# Antibody mutations against the 4-fold beta flower protein

The target is the 4-fold beta flower protein from Gammaproteobacteria, possibly just one domain of it: MAETTLFDGSGAPVAYISDDAESNIYLWSGVAVAYIVDSHIYGFNGKHLGWFDQGIAWDEKGHPVGFVRSVCPKMAKLEPLKKLKKLLKLKSLRKLAPLRPLNKRAVSGWSLEEFLKQGAK

The starting antibody Fv, numbered sequentially along each chain: VH: EVQLQQSGAEVVRSGASVKLSCTASGFSISEAPIHWVKQRPEKGLEWIGWINSAGFDSYVPKFQGKATMTADTSSNTAYLQLSSLTSEDTAVYYCNAVIWRGNIMTSYWGQGTLVTVSA VL: DIVMTQSQKFMSTSVGDRVSITCKASQNVGKEFAWYQQKPGQSPKLMIYSASSRYTGVPDRFTGSGSGTDFTLTISNMQSEDLADYFCQQYYSDIVTFGAGTKLELK

The two are predicted to dock like this:
Amino acid sequence: MAETTLFDGSGAPVAYISDDAESNIYLWSGVAVAYIVDSHIYGFNGKHLGWFDQGIAWDEKGHPVGFVRSVCPKMAKLEPLKKLKKLLKLKSLRKLAPLRPLNKRAVSGWSLEEFLKQGAK
Amino acid sequence: EVQLQQSGAEVVRSGASVKLSCTASGFSISEAPIHWVKQRPEKGLEWIGWINSAGFDSYVPKFQGKATMTADTSSNTAYLQLSSLTSEDTAVYYCNAVIWRGNIMTSYWGQGTLVTVSA
Amino acid sequence: DIVMTQSQKFMSTSVGDRVSITCKASQNVGKEFAWYQQKPGQSPKLMIYSASSRYTGVPDRFTGSGSGTDFTLTISNMQSEDLADYFCQQYYSDIVTFGAGTKLELK
């Protein structure tokens, strides 16, 4: 399966979802900072970040923050070559997820990079 | 096989509206934004805008208010509505789907729909 | 809007020739640039995308080159089926624009 690029609201490629069994999310630098389990996005530090469904990463207030190419709000830009994946850090125990809010139209106040880095160890 | 099938030619009166369709087969319109392109003889190609299945769209400013794009994933069809038609709207209208896998592009074009605006 | 300029509207050529069609963008578009071929009564056909990537099924006699503002489509060993209009396109900005076209004709 091909890996899935996540673009920010300006169409810039920021991260990708790996094709591994754990659905790790890597920044373009090769650093894994988050992962997906049952449509929840968790940081490697165990923090619940938001949800991923319909090709959109949703923040904890229900605002879209990241997009696969087909649903990006702007013209998606060319993807640079991926750097080598760095060794995965150990994942901390997951914290409890909050109740999911309704999806909102307004794009998140987070940049996608800042959103994902909340999960970094 | 993959294709975009557009509705047939239209002859419409000035001041009227027309709605053109673009139906995909062999792929889902949820996989790619649908672009619309206008071509008048000797005027070349004009991009109108795009719409995707998440409801995001973009229009060239001159087409805002003139053109309305919609998409219906259940029928796998995109639509272009043109309003308040004038002779300047006489053209062939193409739909175009662009699917990327990484940096590899696949591009599908409809056959075009001729719209002729009569007095 | 980014203006795409194809300075030659027509080019006369013969079968077997090397032909170069140029396009200049009014702003830097990186490599987010394409070439299309169009024959009368047909939809545009994508030939080159990302400035230099050949689209599936395009013969290797078609070569795209350049980046930024200056782009060239080269046809080596021109064939009769290559007689057509050729349009450049940028898709760098949120508003896509096309060049006015260059028509290849037989001498």

All structures and binding outcomes here are computed predictions, not experimental measurements.

## Round 1

Heavy-chain Phe56Leu and Gly102Ser are combined with light-chain Tyr92Trp. Phe56 rests on target Phe67 and Pro73, Gly102 grazes target Arg69 and Glu79, and the Tyr92 backbone hydrogen-bonds to target Lys77.

The calculation strongly disfavors the set and finds no reliable pose. Losing the ring at 56 may matter, but any of the three could be responsible.

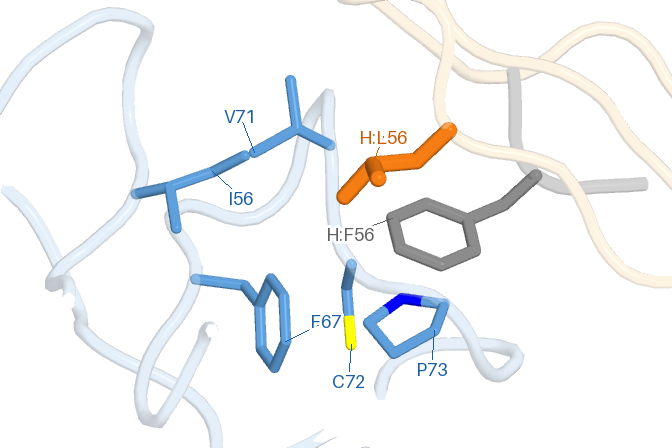
Heavy-chain Phe56Leu near target Phe67 and Pro73, with the old side chain gray, the new one orange and target residues blue. Each close-up shows one of several predicted models, with close polar atoms joined by dashes; the text follows the consensus of the predictions, so the two can differ.

## Round 2

Heavy-chain Phe56Trp, on its own, enlarges the ring lying against target Phe67 and Pro73.

The mutation is predicted to be harmless but no improvement, so the start remains the running best. Trp56 keeps Pro73 and exchanges Phe67 for target Arg105 and Val107, while light-chain Tyr92 settles against target Lys77. The gains and the loss apparently cancel.

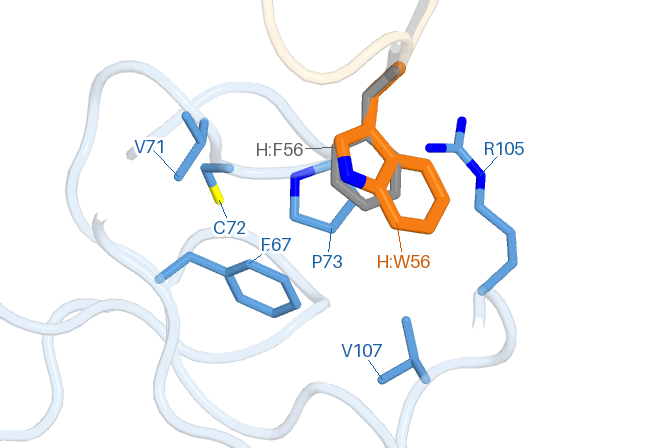
Heavy-chain Phe56Trp with target Phe67, Pro73, Arg105 and Val107.

## Round 3

Heavy-chain Ser53Trp replaces a small CDR-H2 residue that only brushes target Val71.

This variant is predicted to bind worse and is dropped. The indole does lie against target Gln54 and Val71, so the contacts don't explain the loss. Its bulk may strain the loop.

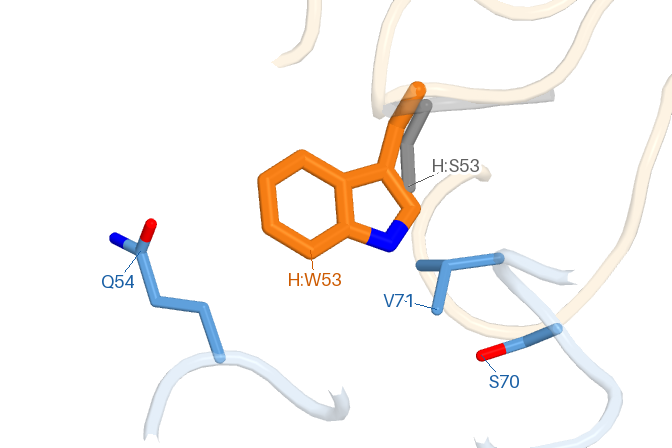
Heavy-chain Ser53Trp beside target Gln54, Ser70 and Val71.

## Round 4

Heavy-chain Ala32Ser and Phe56Ile come with light-chain Val96Phe. Ala32 and Val96 make glancing contact with target Ser70 and Met75, respectively, and Phe56 covers target Phe67 and Pro73.

Predicted binding is far worse, with no trustworthy placement of the antibody. An aliphatic residue at 56 again accompanies a collapse, although the other mutations could also contribute.

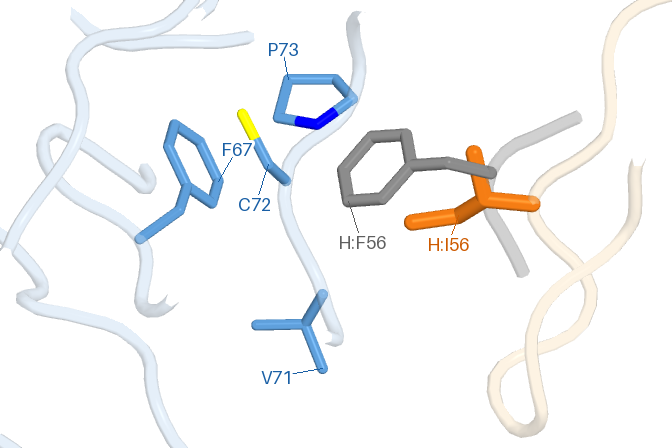
Heavy-chain Phe56Ile laid onto the earlier design's pose, near target Phe67 and Pro73.

## Round 5

Heavy-chain Phe56Pro alone alters the residue that meets target Phe67 and Pro73.

It is predicted to be very harmful, leaving no dependable pose. This time position 56 is isolated. Proline removes the aromatic face and constrains the backbone, and either could matter. A need for a flat ring against target Pro73 would also fit the leucine, isoleucine and tryptophan results.

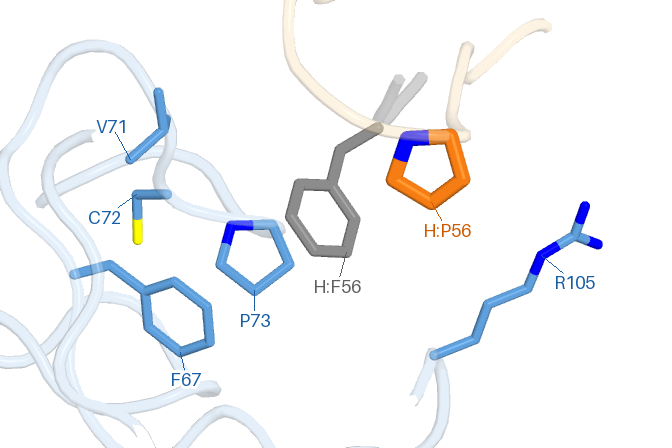
Heavy-chain Phe56Pro overlaid on the earlier design's pose, with target Phe67, Pro73 and Arg105.

## Round 6

Heavy-chain Glu31Arg and Phe56Trp are joined by light-chain Tyr91Phe. Glu31 skims target Ser70, Phe56 sits on target Phe67 and Pro73, and Tyr91 lies just within reach of target Met75.

The calculation favors this combination, and all three mutations enter the running best. Trp56 contacts target Pro73, Arg105 and Val107, and the heavy-chain Gly55 backbone gains a hydrogen bond to target Arg105. Arg31 and Phe91 remain peripheral. Since Trp56 alone was neutral, the gain seems to need at least one partner, but the contacts don't show which.

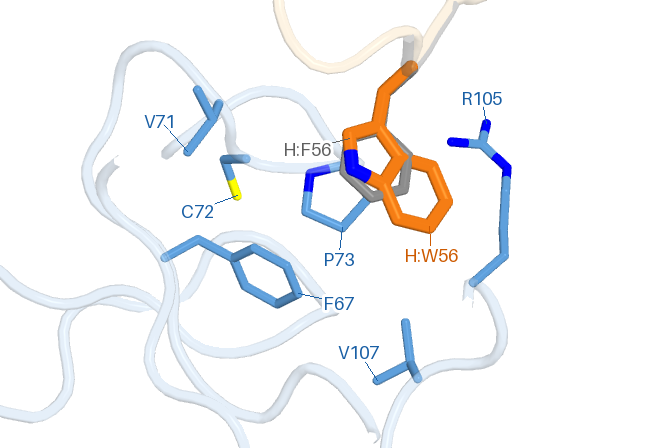
Heavy-chain Phe56Trp among target Phe67, Pro73, Arg105 and Val107.

## Round 7

Light-chain Ser93Gly removes a CDR-L3 side chain that has little contact with target Met75.

The calculation is indifferent, and Ser93 stays. Heavy-chain Trp50 and light-chain Val96 close in on target Met75, but hydrogen bonds from heavy-chain Ser30 to target Ser70 and from light-chain Asp94 to the Met75 backbone disappear. It looks like an even trade.

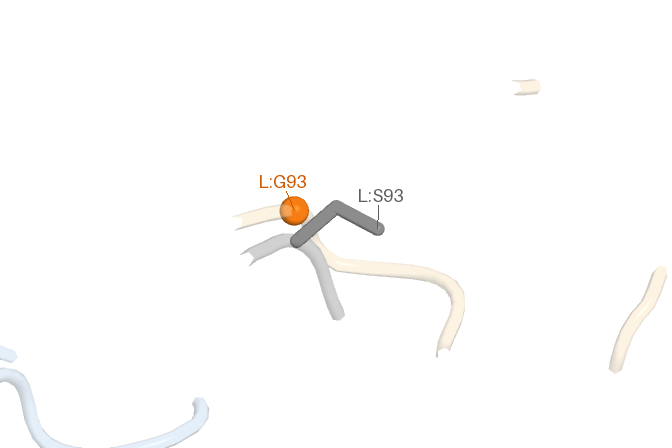
Light-chain Ser93Gly, with no target residue near enough to draw.

## Round 8

Heavy-chain Gly102Glu accompanies light-chain Glu32Tyr and Ser93Ala. Gly102 grazes target Arg69 and Glu79, and Ser93 grazes target Met75. Glu32 lies against target Lys77 and Leu78 and hydrogen-bonds to the Leu78 backbone.

Predicted binding is about the same, so nothing is kept. Tyr32 preserves the glutamate's contacts, including the hydrogen bond, presumably through its hydroxyl. Glu102 only brushes the target and Ala93 has no lasting contact, so neither appears to add much.

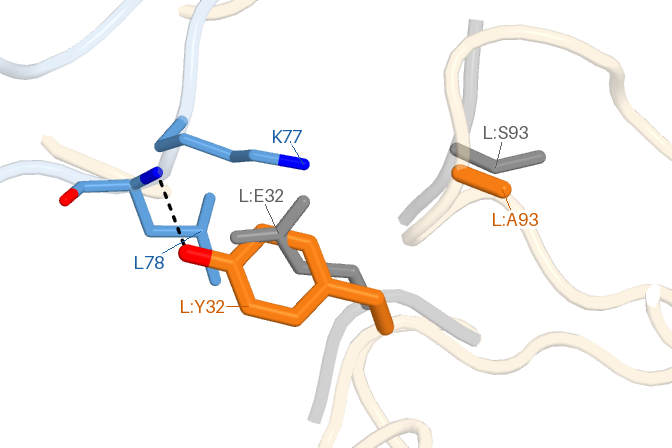
Light-chain Glu32Tyr and Ser93Ala, with target Lys77 and Leu78.

## Round 9

Heavy-chain Ser30Phe is paired with light-chain Ser93Asp and Asp94Glu. The Ser30 backbone hydrogen-bonds to target Ser70, and Ser93 is at the fringe of target Met75. Asp94 rests against target Lys74 and bonds to the Met75 backbone.

The trio is disfavored by the calculation and set aside. Phe30 keeps the backbone bond and adds contact with target Gln54 and Val71, Glu94 retains the aspartate's interactions, and Asp93 makes no stable contact. These contacts offer no clear cause.

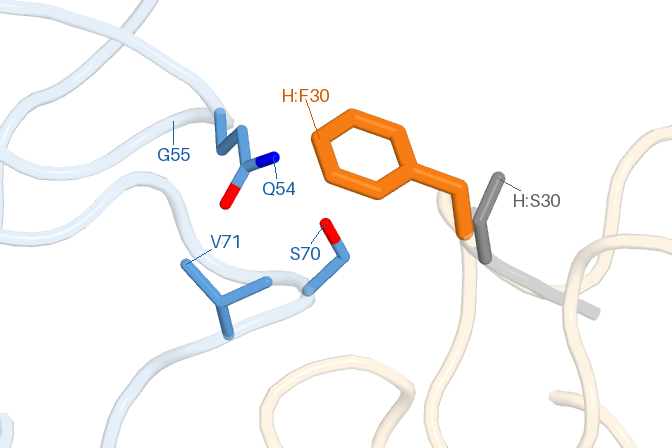
Heavy-chain Ser30Phe near target Gln54, Ser70 and Val71.

## Round 10

Heavy-chain Asn103Ser shortens a CDR-H3 residue that lies against target Glu79 and hydrogen-bonds to its backbone.

The mutation is predicted to be harmful, so Asn103 stays. Ser103 has no persistent target contact, probably because it is too short to stand in for the amide. Farther away, heavy-chain Ser30 loses its bond to target Ser70, and light-chain Asp94 no longer rests on target Lys74.

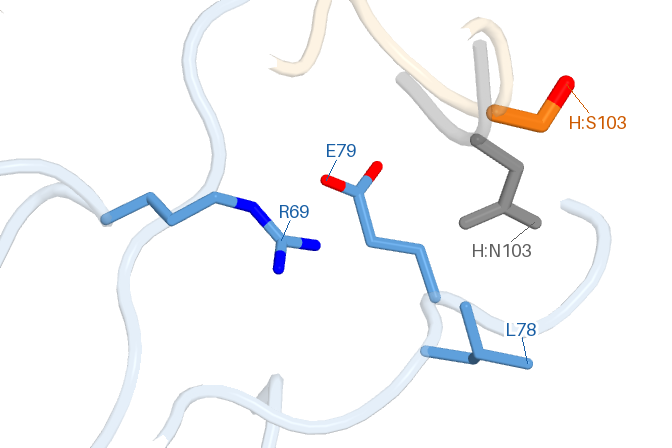
Heavy-chain Asn103Ser with target Arg69, Leu78 and Glu79.

## Round 11

The mutations are heavy-chain Gly55Ala and Trp56Phe, plus light-chain Lys31Arg. The Gly55 backbone bonds to target Arg105, Trp56 covers target Pro73, Arg105 and Val107, and Lys31 skims target Leu78.

Together they are predicted to be harmless, with no gain, and the running best stands. Ala55 keeps the backbone bond, Arg31 stays marginal, and Phe56 contacts target Phe67, Pro73 and Arg105. Either aromatic residue seems to serve at 56.

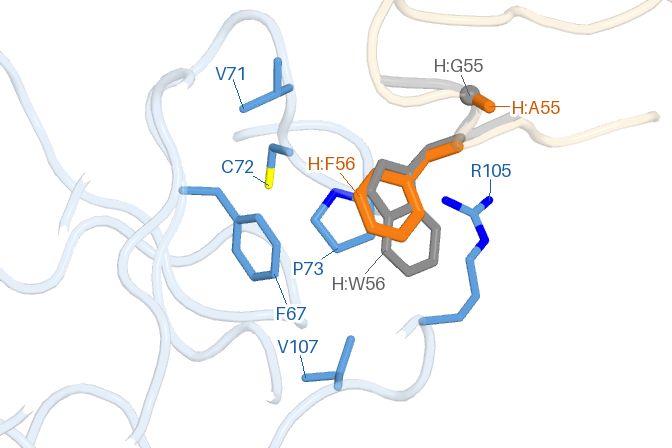
Heavy-chain Trp56Phe and Gly55Ala beside target Phe67, Pro73, Arg105 and Val107.

## Round 12

Heavy-chain His35Met and Asn103His go in with light-chain Glu32Trp. His35 now only brushes target Met75. Asn103 bonds to the target Glu79 backbone, and Glu32 bonds to the target Leu78 backbone while touching Lys77 and Leu78.

This design is predicted to bind far worse, and no credible pose emerges. Replacing both backbone-binding residues with rings may disrupt recognition of that loop, though Met35 cannot be excluded.

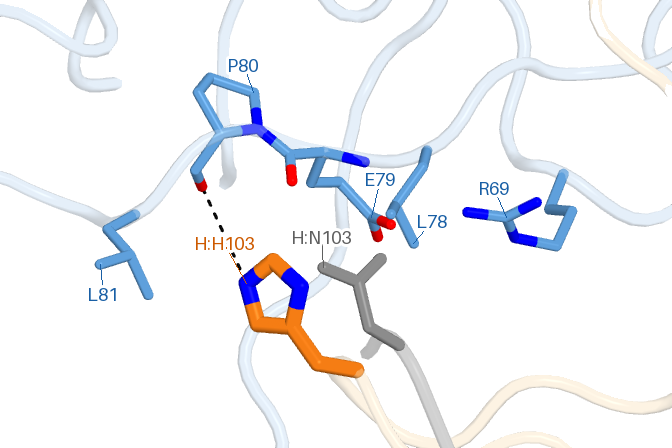
Heavy-chain Asn103His near target Arg69, Leu78 and Glu79.

## Round 13

Heavy-chain Ser30His changes the CDR-H1 residue whose backbone bonds to target Ser70.

The calculation shows no real difference, and serine is retained. His30 loses the bond and only grazes Ser70, while heavy-chain Trp50 gains contact with target Met75. The bond seems dispensable, or at least easily compensated.

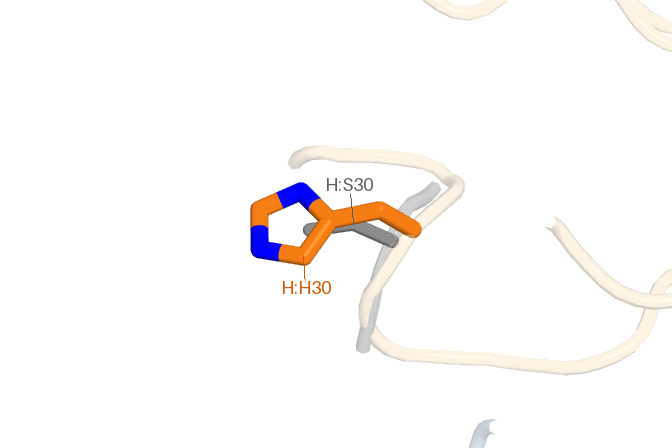
Heavy-chain Ser30His, with no target residue close enough to show.

## Round 14

Heavy-chain Pro33Gln replaces a CDR-H1 proline that makes only faint contact with target Ser70.

The calculation strongly favors it, and it joins the running best. Gln33 reaches target Met75, as does heavy-chain Trp50. Heavy-chain Trp56 adds target Cys72, and light-chain Tyr92 takes over from Glu32 in lying against target Lys77. The longer side chain probably fills space beside the methionine, and removing proline may also let the loop settle.

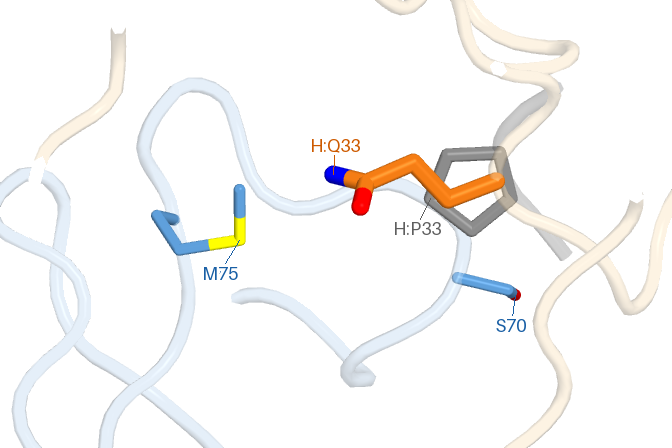
Heavy-chain Pro33Gln with target Ser70 and Met75.

## Round 15

Heavy-chain Ser53Arg is combined with light-chain Glu32Asp and Phe91Tyr. Ser53 skims target Ser70 and Val71, Glu32 touches target Leu78 and bonds to its backbone, and Phe91 brushes target Met75.

The set is predicted to be harmful and is not carried forward. Arg53 hydrogen-bonds to target Ser70 and the Gln54 backbone, but the shorter Asp32 loses the Leu78 bond. Heavy-chain Gln33 also leaves target Met75, and light-chain Tyr92 no longer rests on target Lys77. These losses may outweigh the new bonds, but no single mutation can be blamed.

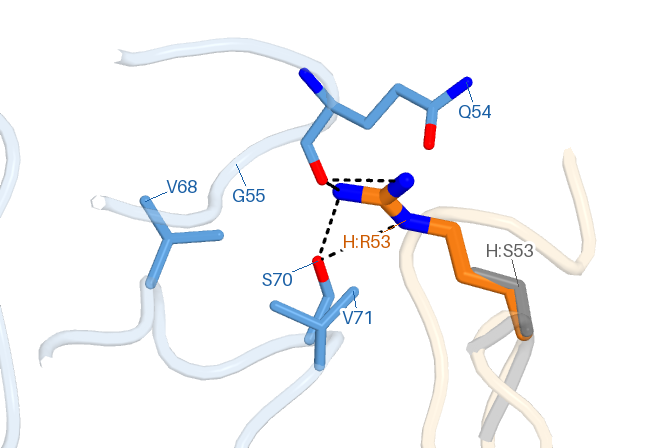
Heavy-chain Ser53Arg near target Gln54, Ser70 and Val71.

## Round 16

Light-chain Glu32Phe alone replaces the acid that contacts target Leu78 and hydrogen-bonds to its backbone.

The variant is predicted to bind worse, so Glu32 remains. Phe32 lies against target Lys77 and Leu78, but its side chain cannot make the bond. Heavy-chain Gln33 again loses target Met75. The tolerated tyrosine of round 8 kept the bond, which suggests that a polar tip with enough reach matters more than charge.

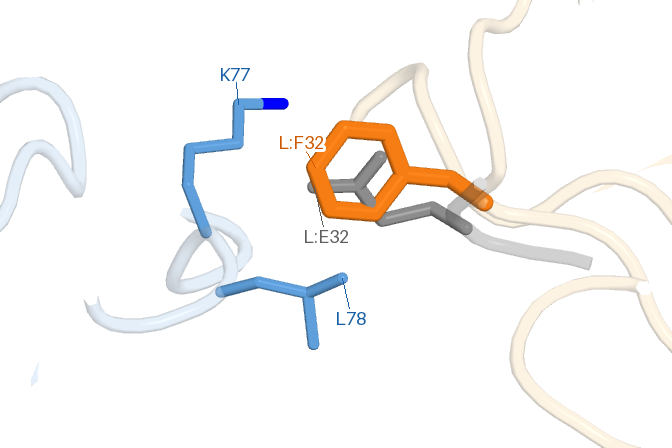
Light-chain Glu32Phe with target Lys77 and Leu78.

## Round 17

Heavy-chain His35Phe, Asn52Trp and Asn103Arg are made together. His35 grazes target Met75. Asn52 rests on target Ser70 and Val71 and bonds to the Cys72 backbone, while Asn103 bonds to the target Glu79 backbone.

The calculation heavily disfavors the set and yields no convincing pose. Bulky residues probably cannot reproduce the asparagines' close fit to the target backbone, although the three effects are not separable.

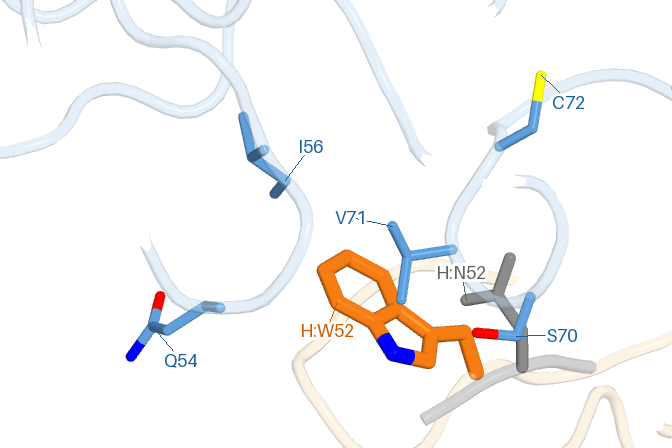
Heavy-chain Asn52Trp beside target Ser70, Val71 and Cys72.

## What the predictions favor for this target

The best design overall is that of round 14, carrying heavy-chain Glu31Arg, Pro33Gln and Phe56Trp and light-chain Tyr91Phe. It is predicted to bind far better than the start, with a confidently modelled interface.

Final sequences: VH: EVQLQQSGAEVVRSGASVKLSCTASGFSISRAQIHWVKQRPEKGLEWIGWINSAGWDSYVPKFQGKATMTADTSSNTAYLQLSSLTSEDTAVYYCNAVIWRGNIMTSYWGQGTLVTVSA VL: DIVMTQSQKFMSTSVGDRVSITCKASQNVGKEFAWYQQKPGQSPKLMIYSASSRYTGVPDRFTGSGSGTDFTLTISNMQSEDLADYFCQQFYSDIVTFGAGTKLELK

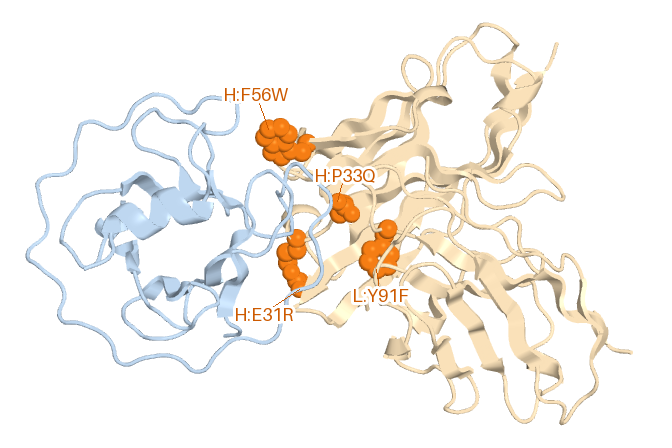
The final complex, with the target pale blue, the antibody pale orange and side chains differing from the start as orange spheres.

The modelled site is mostly the target loop from Arg69 to Glu79, plus Arg105 and Val107. The predictions favor an aromatic residue, Phe or Trp, at heavy-chain 56 over target Pro73, and glutamine over proline at heavy-chain 33, where it meets target Met75 alongside heavy-chain Trp50. Heavy-chain Trp100 covers target Arg69 and Leu78, although neither it nor Trp50 was varied.

The loop's exposed backbone appears to want polar side chains of the right length: heavy-chain Asn52 for target Cys72, heavy-chain Asn103 for target Glu79, and light-chain Glu32, or perhaps tyrosine, for target Leu78. Light-chain Asp94 bonds to the target Met75 backbone and forms a salt bridge with target Lys74.

The calculations argue against proline at heavy-chain 56, tryptophan at heavy-chain 53, serine at heavy-chain 103 and phenylalanine at light-chain 32. Aliphatic residues at heavy-chain 56 and bulky replacements for the asparagines also look risky, though they were tested only in combinations. Extra contacts at the rim bring no predicted benefit in these rounds, so keep the aromatic contact and the backbone hydrogen bonds first.